# Changing a nanobody against a Propionibacteriales TPM protein

The target is a Propionibacteriales protein of the TLP18.3, Psb32 and MOLO-1 (TPM) phosphatase family, or possibly one domain of it. Its modelled binding site combines a beta strand with neighbouring helices and loops.

Target sequence: MAVGDTFGPRERSEIERAVRVAEQISGLPFSAYVGPSEGDARLFAERLHAGLPNAPHSVLVLVDPVHHLVEVVTGTEARRVLSDTDCELVVLAMRSAFADGDLVGGLVAGLQQLGDHARQPRTVHTDEE

The binder is a 121-residue nanobody that starts as: QVQLVESGGGLVQAGGSLRLSCAASGYTDSIFLVGWFRQAPGKEREGVAAMLMGVGSTLYADSVKGRFTISRDKGKNTVYLQMDSLKPEDTATYYCAAILRIGGVLEYDHWGQGTQVTVSS

Predicted structure:
């Protein structure tokens, strides 16, 4: 069964909107891959990410609904505002939601959380408060 | 707006080879990823190989690594799957599929009709 059969038009629109909102909040390009991974999921996600335009600033969320896999890959510049630890926590939350059968909700919430963590750099005054 | 047509399937003895083709037409400049999938009777469709169309990077399922090679014709919008050392377990309908970069969601939503590969003992 093709991955496109996983989501209906409404669900796809929700995910697209979540991607756009994450981009607006963070100033970084976001992409959500939904489909099977080939071989090792982390390596697969890294290769997809490297193929994105503006990869150094890009965030990729990979969801393999068939194998129940989630990966988040950040470019070198994106990593300056979205730490590996932040990504790991979001991945765990998404995996938990997917295990409960809530692919759309988990992915939408995950994108929102990543966007929030990657919020545009704060001023020095903000950090001191 | 993108159409995919597979060809090259057939009957082959175990240990033999086949080369599948996936010809893409329409707005092919937007294609981000081309994947090969297969589905045997009574089984779920599974990914076999994929190619990033911009940089040419390739990815393979563990079950076919070392035996299958995905490639493309740079002058044409055709992606190939060279299948060597074929086993009866490789018997399936093979499909090519494409992901277009037209939004923030990347998913395989363009599919060919499929081509049958049968590997006899």
């Amino acid at each position: 069964m093709a991955v496109g059969d996983t989501f209906g038009p409404r669900e796809r629109s929700e995910i697209e909107r979540a991607v756009r909102v994450a981009e607006q909040i963070s100033g970084l390009p976001f992409s959500a891959y939904v489909g099977p991974s080939e071989g090792d999921a982390r390596l697969f996600a890294e290769r997809l990410h490297a193929g994105l335009p503006n990869a150094p600033h890009s965030v990729l969320v990979l969801v393999d609904p068939v194998h129940h896999l989630v990966e988040v890959v950040t470019g070198t510049e994106a990593r300056r505002v979205l730490s590996d630890t932040d990504c790991e926590l979001v991945v765990l939350a998404m995996r938990s939601a997917f295990a409960d059968g809530d692919l759309v909700g988990g992915l939408v919430a995950g994108l929102q959380q990543l966007g929030d963590h990657a919020r545009q750099p704060r001023t020095v005054h903000t950090d001191e408060e | 707006q993108v159409q995919l047509v597979e060809s090259g399937g057939g009957l082959v003895q175990a240990g033999g080879s086949l080369r599948l083709s996936c010809a893409a037409s329409g707005y092919t400049d937007s294609i981000f990823l081309v994947g090969w999938f297969r589905q045997a009777p009574g089984k779920e469709r599974e990914g076999v190989a994929a190619m990033l169309m911009g940089v040419g990077s390739t990815l393979y399922a563990d079950s076919v690594k070392g035996r299958f090679t995905i490639s493309r014709d740079k002058g044409k919008n055709t992606v190939y799957l060279q299948m060597d050392s074929l086993k009866p377990e490789d018997t399936a309908t093979y499909y090519c599929a494409a992901i277009l970069r037209i939004g923030g969601v990347l998913e395989y939503d363009h599919w060919g009709q499929g081509t049958q590969v049968t590997v006899s003992s």

Structures and outcomes alike are computed, so each verdict reflects a prediction rather than a measured affinity. Numbering is sequential along each chain and follows no antibody scheme. Each round changes the parent sequence, the best design so far, within its binding loops: CDR1, CDR2 and CDR3.

## Round 1: E107S

Is E107S in CDR3 expected to increase the binder's affinity for the target?

No, it is expected to stay about the same, and the change is dropped. E107 packs against target R12 and forms a salt bridge with it, whereas serine offers a hydrogen bond. That polar link may be an adequate substitute, even though contacts with target L48 and E16 lapse elsewhere.

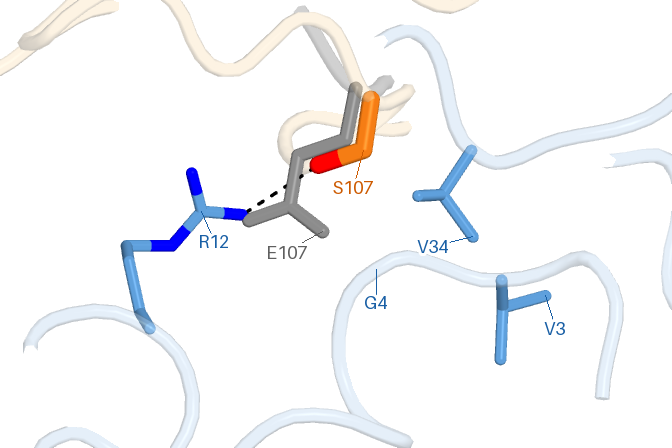
E107S near target R12 and V34, with the old side chain gray, the new one orange and target residues blue. Each close-up shows one of several predicted models, with close polar atoms joined by dashes; the text follows the consensus of the predictions, so the two can differ.

## Round 2: G104V

Which prediction fits G104V in CDR3: beneficial, detrimental or neutral?

Neutral, so glycine stays. Both residues pair their backbone with that of target A32. Valine adds packing against target E16, V19 and R20 but loses glycine's backbone hydrogen bond to E16, and the two effects may cancel.

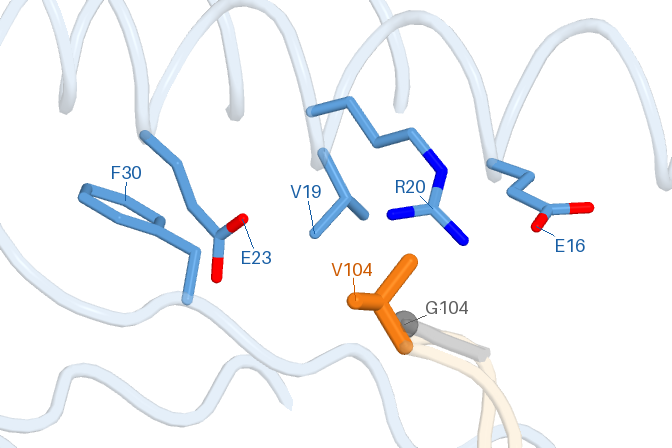
G104V beside target E16, V19 and R20.

## Round 3: L33V

Does L33V in CDR1 make the binder stick better in the model?

No, predicted binding worsens, and leucine stays. L33 rests against L48 on a target helix, which the shorter valine only grazes. Reach seems to matter here, and a new contact between binder L59 and target L43 does not make up the difference.

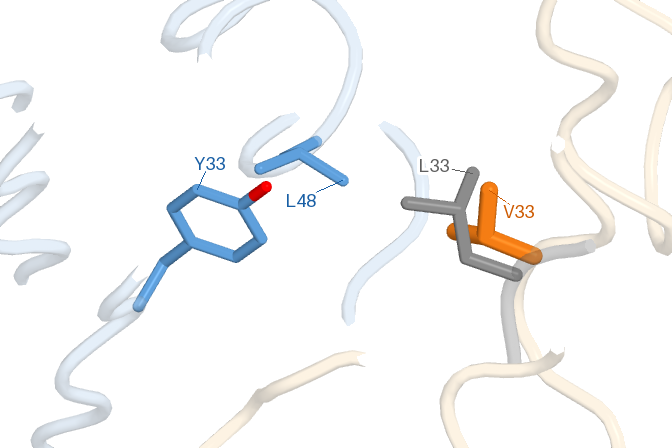
L33V with target Y33 and L48.

## Round 4: L52D, Y108N and D109S

Are L52D in CDR2 and Y108N and D109S in CDR3 expected to raise affinity?

No, a large decrease is expected, and the set is discarded. Binder L52 lies against target L48, while aspartate merely brushes target G51. N108 gains packing and a hydrogen bond with target Y33, and position 109 has no stable partner before or after. The binder shifts, losing further packing against target F44, L48 and P53. Placing a charge at a hydrophobic patch is a plausible cause, but no change is tested alone.

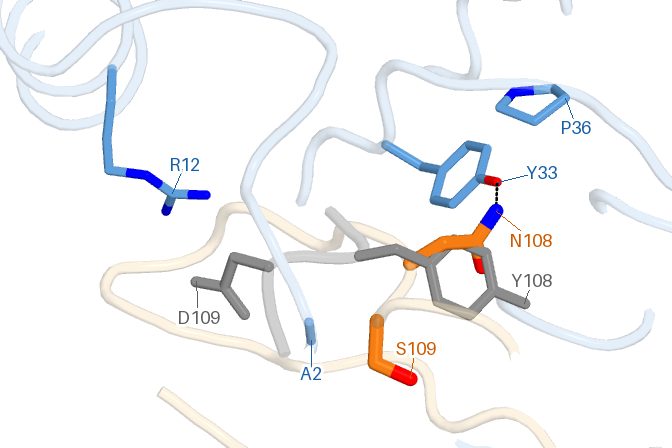
Y108N and D109S with target R12, Y33 and P36.

## Round 5: I99P, G103Y and L106F

Is the CDR3 combination of I99P, G103Y and L106F predicted to be beneficial, detrimental or neutral?

Strongly detrimental, so the parent sequence stands. Binder I99 and L106 originally touch target Y33, L106 pairs its backbone with target A32 and V34, and G103 skims target E16. The variant cannot be placed reliably, so its contacts are unknown. Proline's rigidity or the added aromatic bulk could disturb the loop.

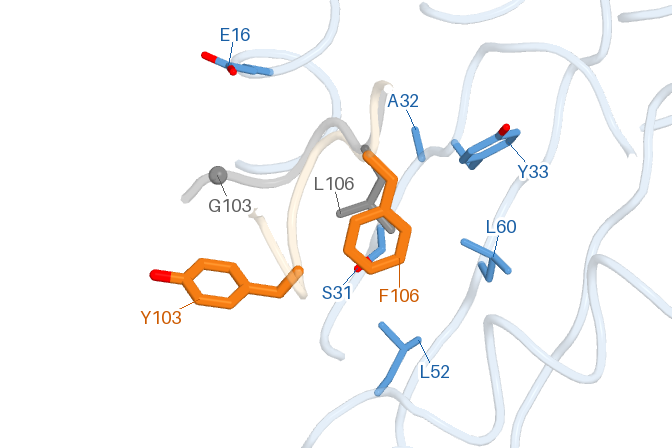
L106F and G103Y with target E16, A32 and Y33.

## Round 6: L33P

Would L33P in CDR1 give a tighter predicted grip?

No, modelled binding is far worse, and leucine is retained. Where the parent sequence sets L33 against target L48, the variant has no dependable binding arrangement. Proline, like valine, lacks leucine's reach. It also restricts the backbone and removes its hydrogen-bond donor, which may explain the larger loss.

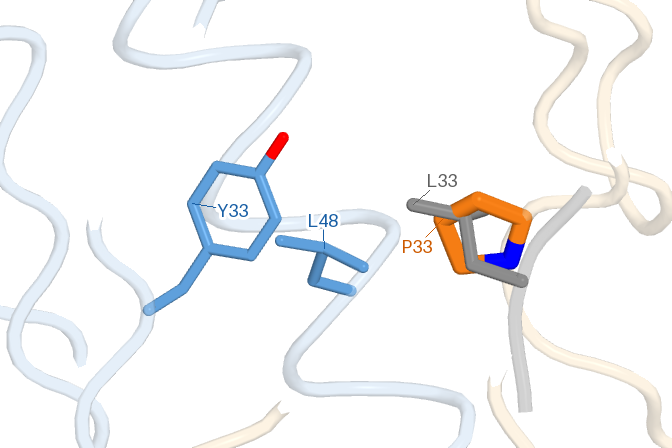
L33P with target Y33 and L48.

## Round 7: Y108F

Should we expect higher affinity from Y108F in CDR3?

No, little difference is expected, and tyrosine stays. Either ring makes only glancing contact with target Y33 and P36, suggesting that the tyrosine hydroxyl contributes little. As in round 1, contacts with target L48 and E16 fade without an evident cost.

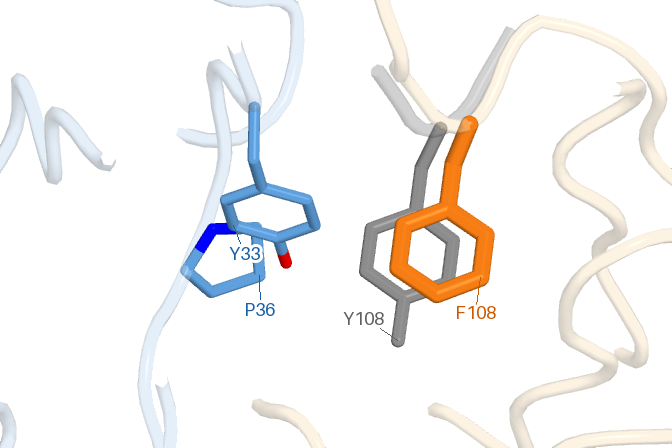
Y108F beside target Y33 and P36.

## Round 8: L52M

How does the model label L52M in CDR2: beneficial, detrimental or neutral?

Detrimental, and the change is dropped. Methionine keeps leucine's contact with target L48 and also reaches R47 and G51, while binder G104 loses its hydrogen bond to target E16. That bond also disappears in neutral rounds, so the contacts do not explain the decline. Holding a more flexible side chain still may carry a cost.

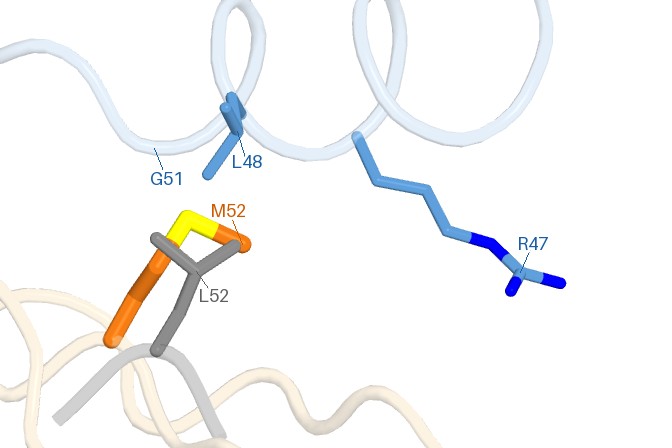
L52M with target R47, L48 and G51.

## Round 9: L52I

Is the binder predicted to stick better with L52I in CDR2?

No, predicted binding stays roughly where it is, and leucine remains. Isoleucine preserves the contact with target L48 and adds R47, while binder V55 meets target G51. A branched hydrophobic residue of leucine's size appears to serve equally well.

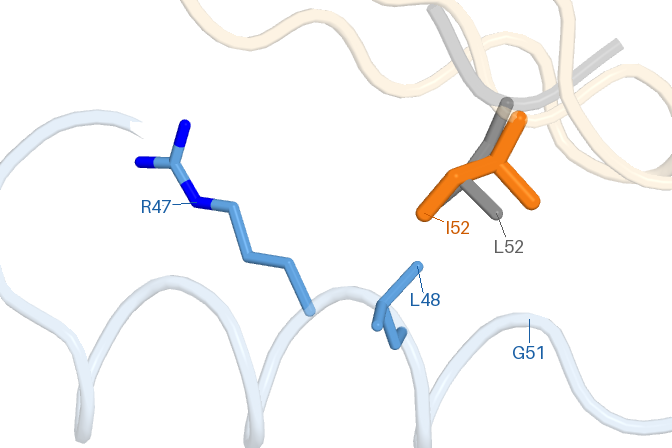
L52I with target R47, L48 and G51.

## Round 10: L59I

Is L59I in CDR2 expected to increase affinity?

Yes, an increase is expected, and L59I joins the parent sequence. Isoleucine retains leucine's packing against target F44 and R47 and adds E38. Elsewhere, binder V55 gains target G51, and G104 loses its bond to target E16. Branching closer to the backbone may better fit this spot between the target's loop and helix.

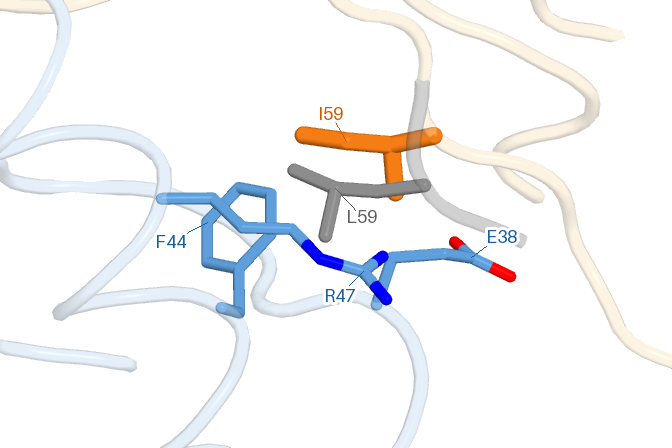
L59I among target E38, F44 and R47.

## Round 11: L52F

Beneficial, detrimental or neutral: what is the prediction for L52F in CDR2?

Strongly detrimental, so leucine stays. The ring touches target G51 as well as leucine's partner L48, but the binder moves. Its F32 and L33 come away from target L48, and its V55 from target G51. Phenylalanine is probably too bulky to share this surface with its neighbours.

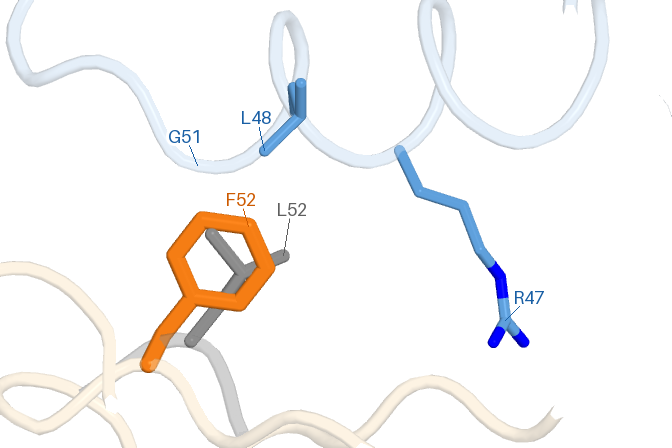
L52F with target R47, L48 and G51.

## Round 12: G54R

Does G54R in CDR2 strengthen modelled binding?

Yes, predicted binding improves, and G54R is carried forward. Glycine has no lasting contact, whereas arginine hydrogen-bonds to the backbone of target G51 and L52 and lies against P53. Binder Y108 also settles against target P36. The target helix ends around G51, and such ends expose carbonyl oxygens, which plausibly suit a long, positively charged hydrogen-bond donor.

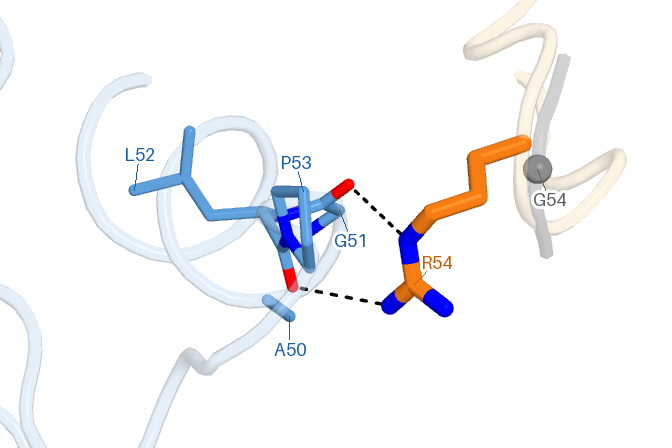
G54R with target A50, G51, L52 and P53.

## Round 13: L52G, L106I and D109N

Is affinity expected to rise with L52G in CDR2 plus L106I and D109N in CDR3?

No, a large fall is expected, and none is kept. In the current parent sequence, binder L52 covers target L48 and G51, L106 lies along the target strand from S31 to V34, and D109 forms a salt bridge with target R12. The variant finds no reliable placement. Removing a side chain, altering branching and erasing a charge could each contribute.

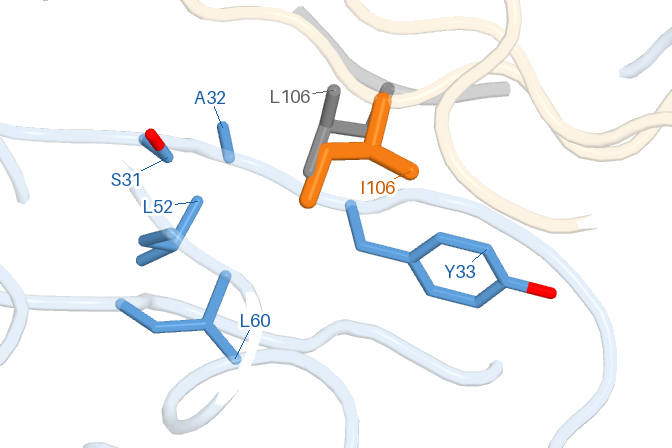
L106I with target S31, A32 and Y33.

## Round 14: F32L

Is F32L in CDR1 predicted to be beneficial, detrimental or neutral?

Detrimental by a wide margin, so phenylalanine remains. Its ring spans target L48, G51 and L52, while leucine holds only the last of these. Binder V55 also loses target G51, and new contacts with target R47 and V3 do not compensate. This patch seems to need a broad, flat side chain.

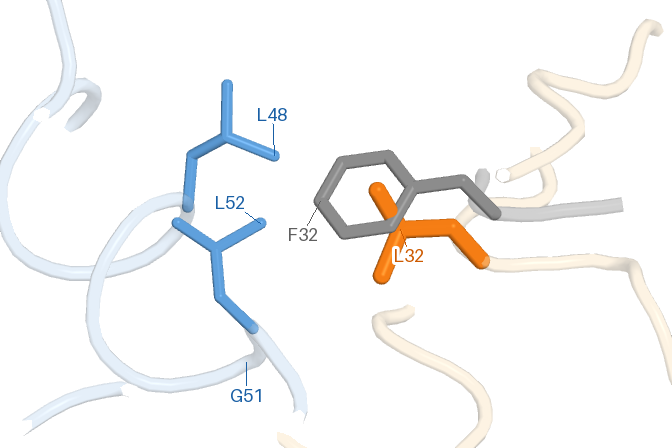
F32L against target L48, G51 and L52.

## Round 15: F32S, V105L and L106F

Do F32S in CDR1 and V105L and L106F in CDR3 make the modelled binder stick better?

No, predicted binding is much worse, and the parent sequence stands. S32 gives up the ring's hold on target L48, G51 and L52. L105 trades target E16 for A32. F106 spreads to target L48, L52 and L60 but loses the backbone bond to V34, and the binder shifts. Losing F32 is a likely factor given round 14, though the CDR3 changes may also hurt.

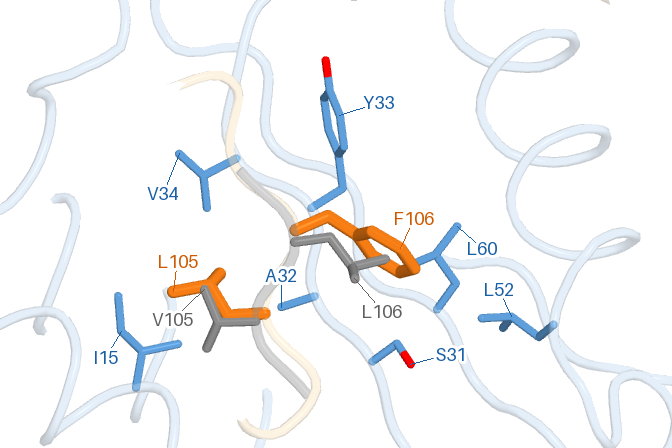
L106F and V105L with target I15, A32, Y33 and V34.

## Round 16: I99V, I102N and Y108W

Are I99V, I102N and Y108W, all in CDR3, expected to increase affinity?

Yes, a gain is expected, and all three enter the parent sequence. V99 loses isoleucine's contact with target Y33, while W108 hydrogen-bonds to that tyrosine and keeps the packing against target P36. N102 makes a backbone hydrogen bond to target R12, which I102 only skims. Elsewhere, binder L106 adds packing against target A32, and I59 loses target R47. The new hydrogen bonds may drive the gain, but no single change can be credited.

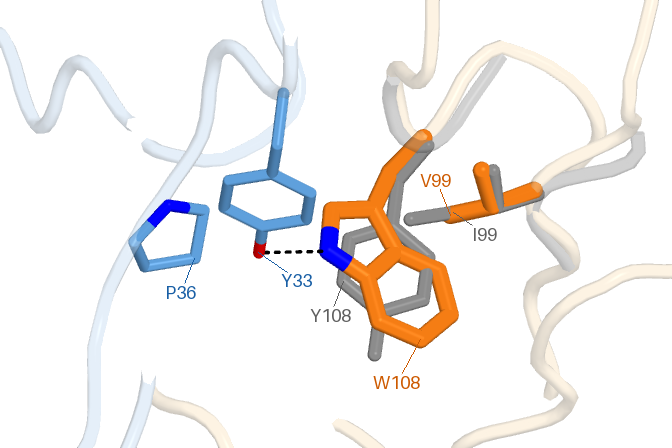
Y108W and I99V beside target Y33 and P36.

## Round 17: F32M

Which predicted label suits F32M in CDR1: beneficial, detrimental or neutral?

Strongly detrimental, and phenylalanine stays. Methionine still reaches target L48 and L52 but misses G51. Glycine leaves the target backbone exposed, and a flat ring probably covers it better than either methionine or leucine can.

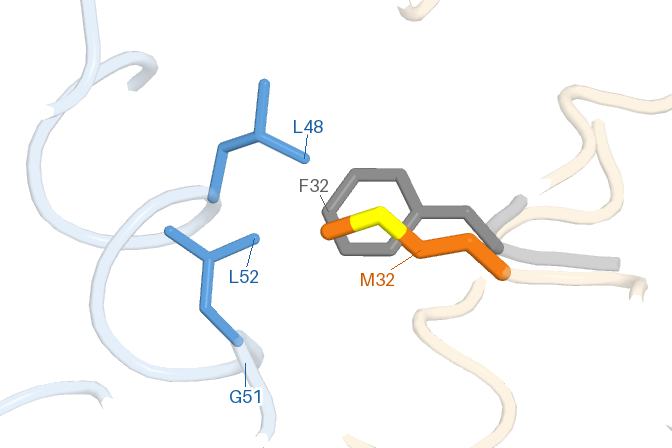
F32M against target L48, G51 and L52.

## What this target wants from a binder

The best design comes from round 16 and carries G54R, L59I, I99V, I102N and Y108W. It is predicted to bind far better than the start, with a confidently modelled interface.

Its sequence is: QVQLVESGGGLVQAGGSLRLSCAASGYTDSIFLVGWFRQAPGKEREGVAAMLMRVGSTIYADSVKGRFTISRDKGKNTVYLQMDSLKPEDTATYYCAAVLRNGGVLEWDHWGQGTQVTVSS

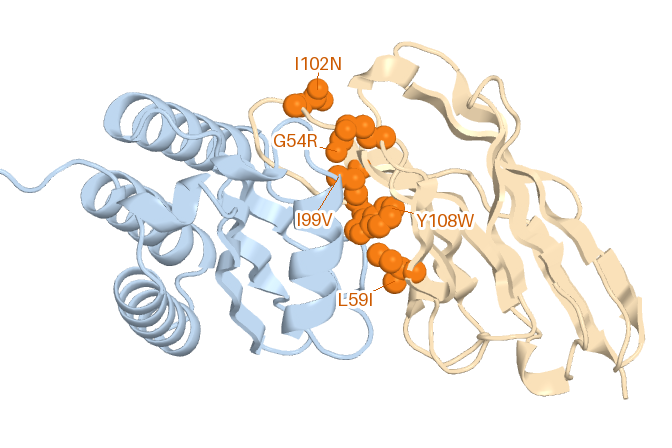
The whole final complex, with the target pale blue, the binder pale orange and side chains that differ from the start as orange spheres.

Around target L48 and G51, the predictions favor closely fitted hydrophobic residues on the binder: phenylalanine at 32, leucine at 33, and leucine or isoleucine at 52. On either side, they favor arginine at 54 to bond with the backbone at the helix end, and isoleucine at 59 against target E38 and F44.

Along the target strand, they favor keeping the backbone pairing of binder G104 and L106. Binder N102, V105, E107 and D109 gather around target R12, while W108 meets target Y33 and P36. V99, N102 and W108 are supported only as a set, and the starting design tolerates valine at 104 or serine at 107.

The predictions argue against replacing the binder's F32 ring with leucine or methionine, putting valine or proline at 33, or using methionine or phenylalanine at 52. Aspartate or glycine at 52 and replacements of L106 also fare badly, though only tested in combinations. Extra contacts alone do not ensure a predicted gain, especially when the binder shifts and loses its existing packing.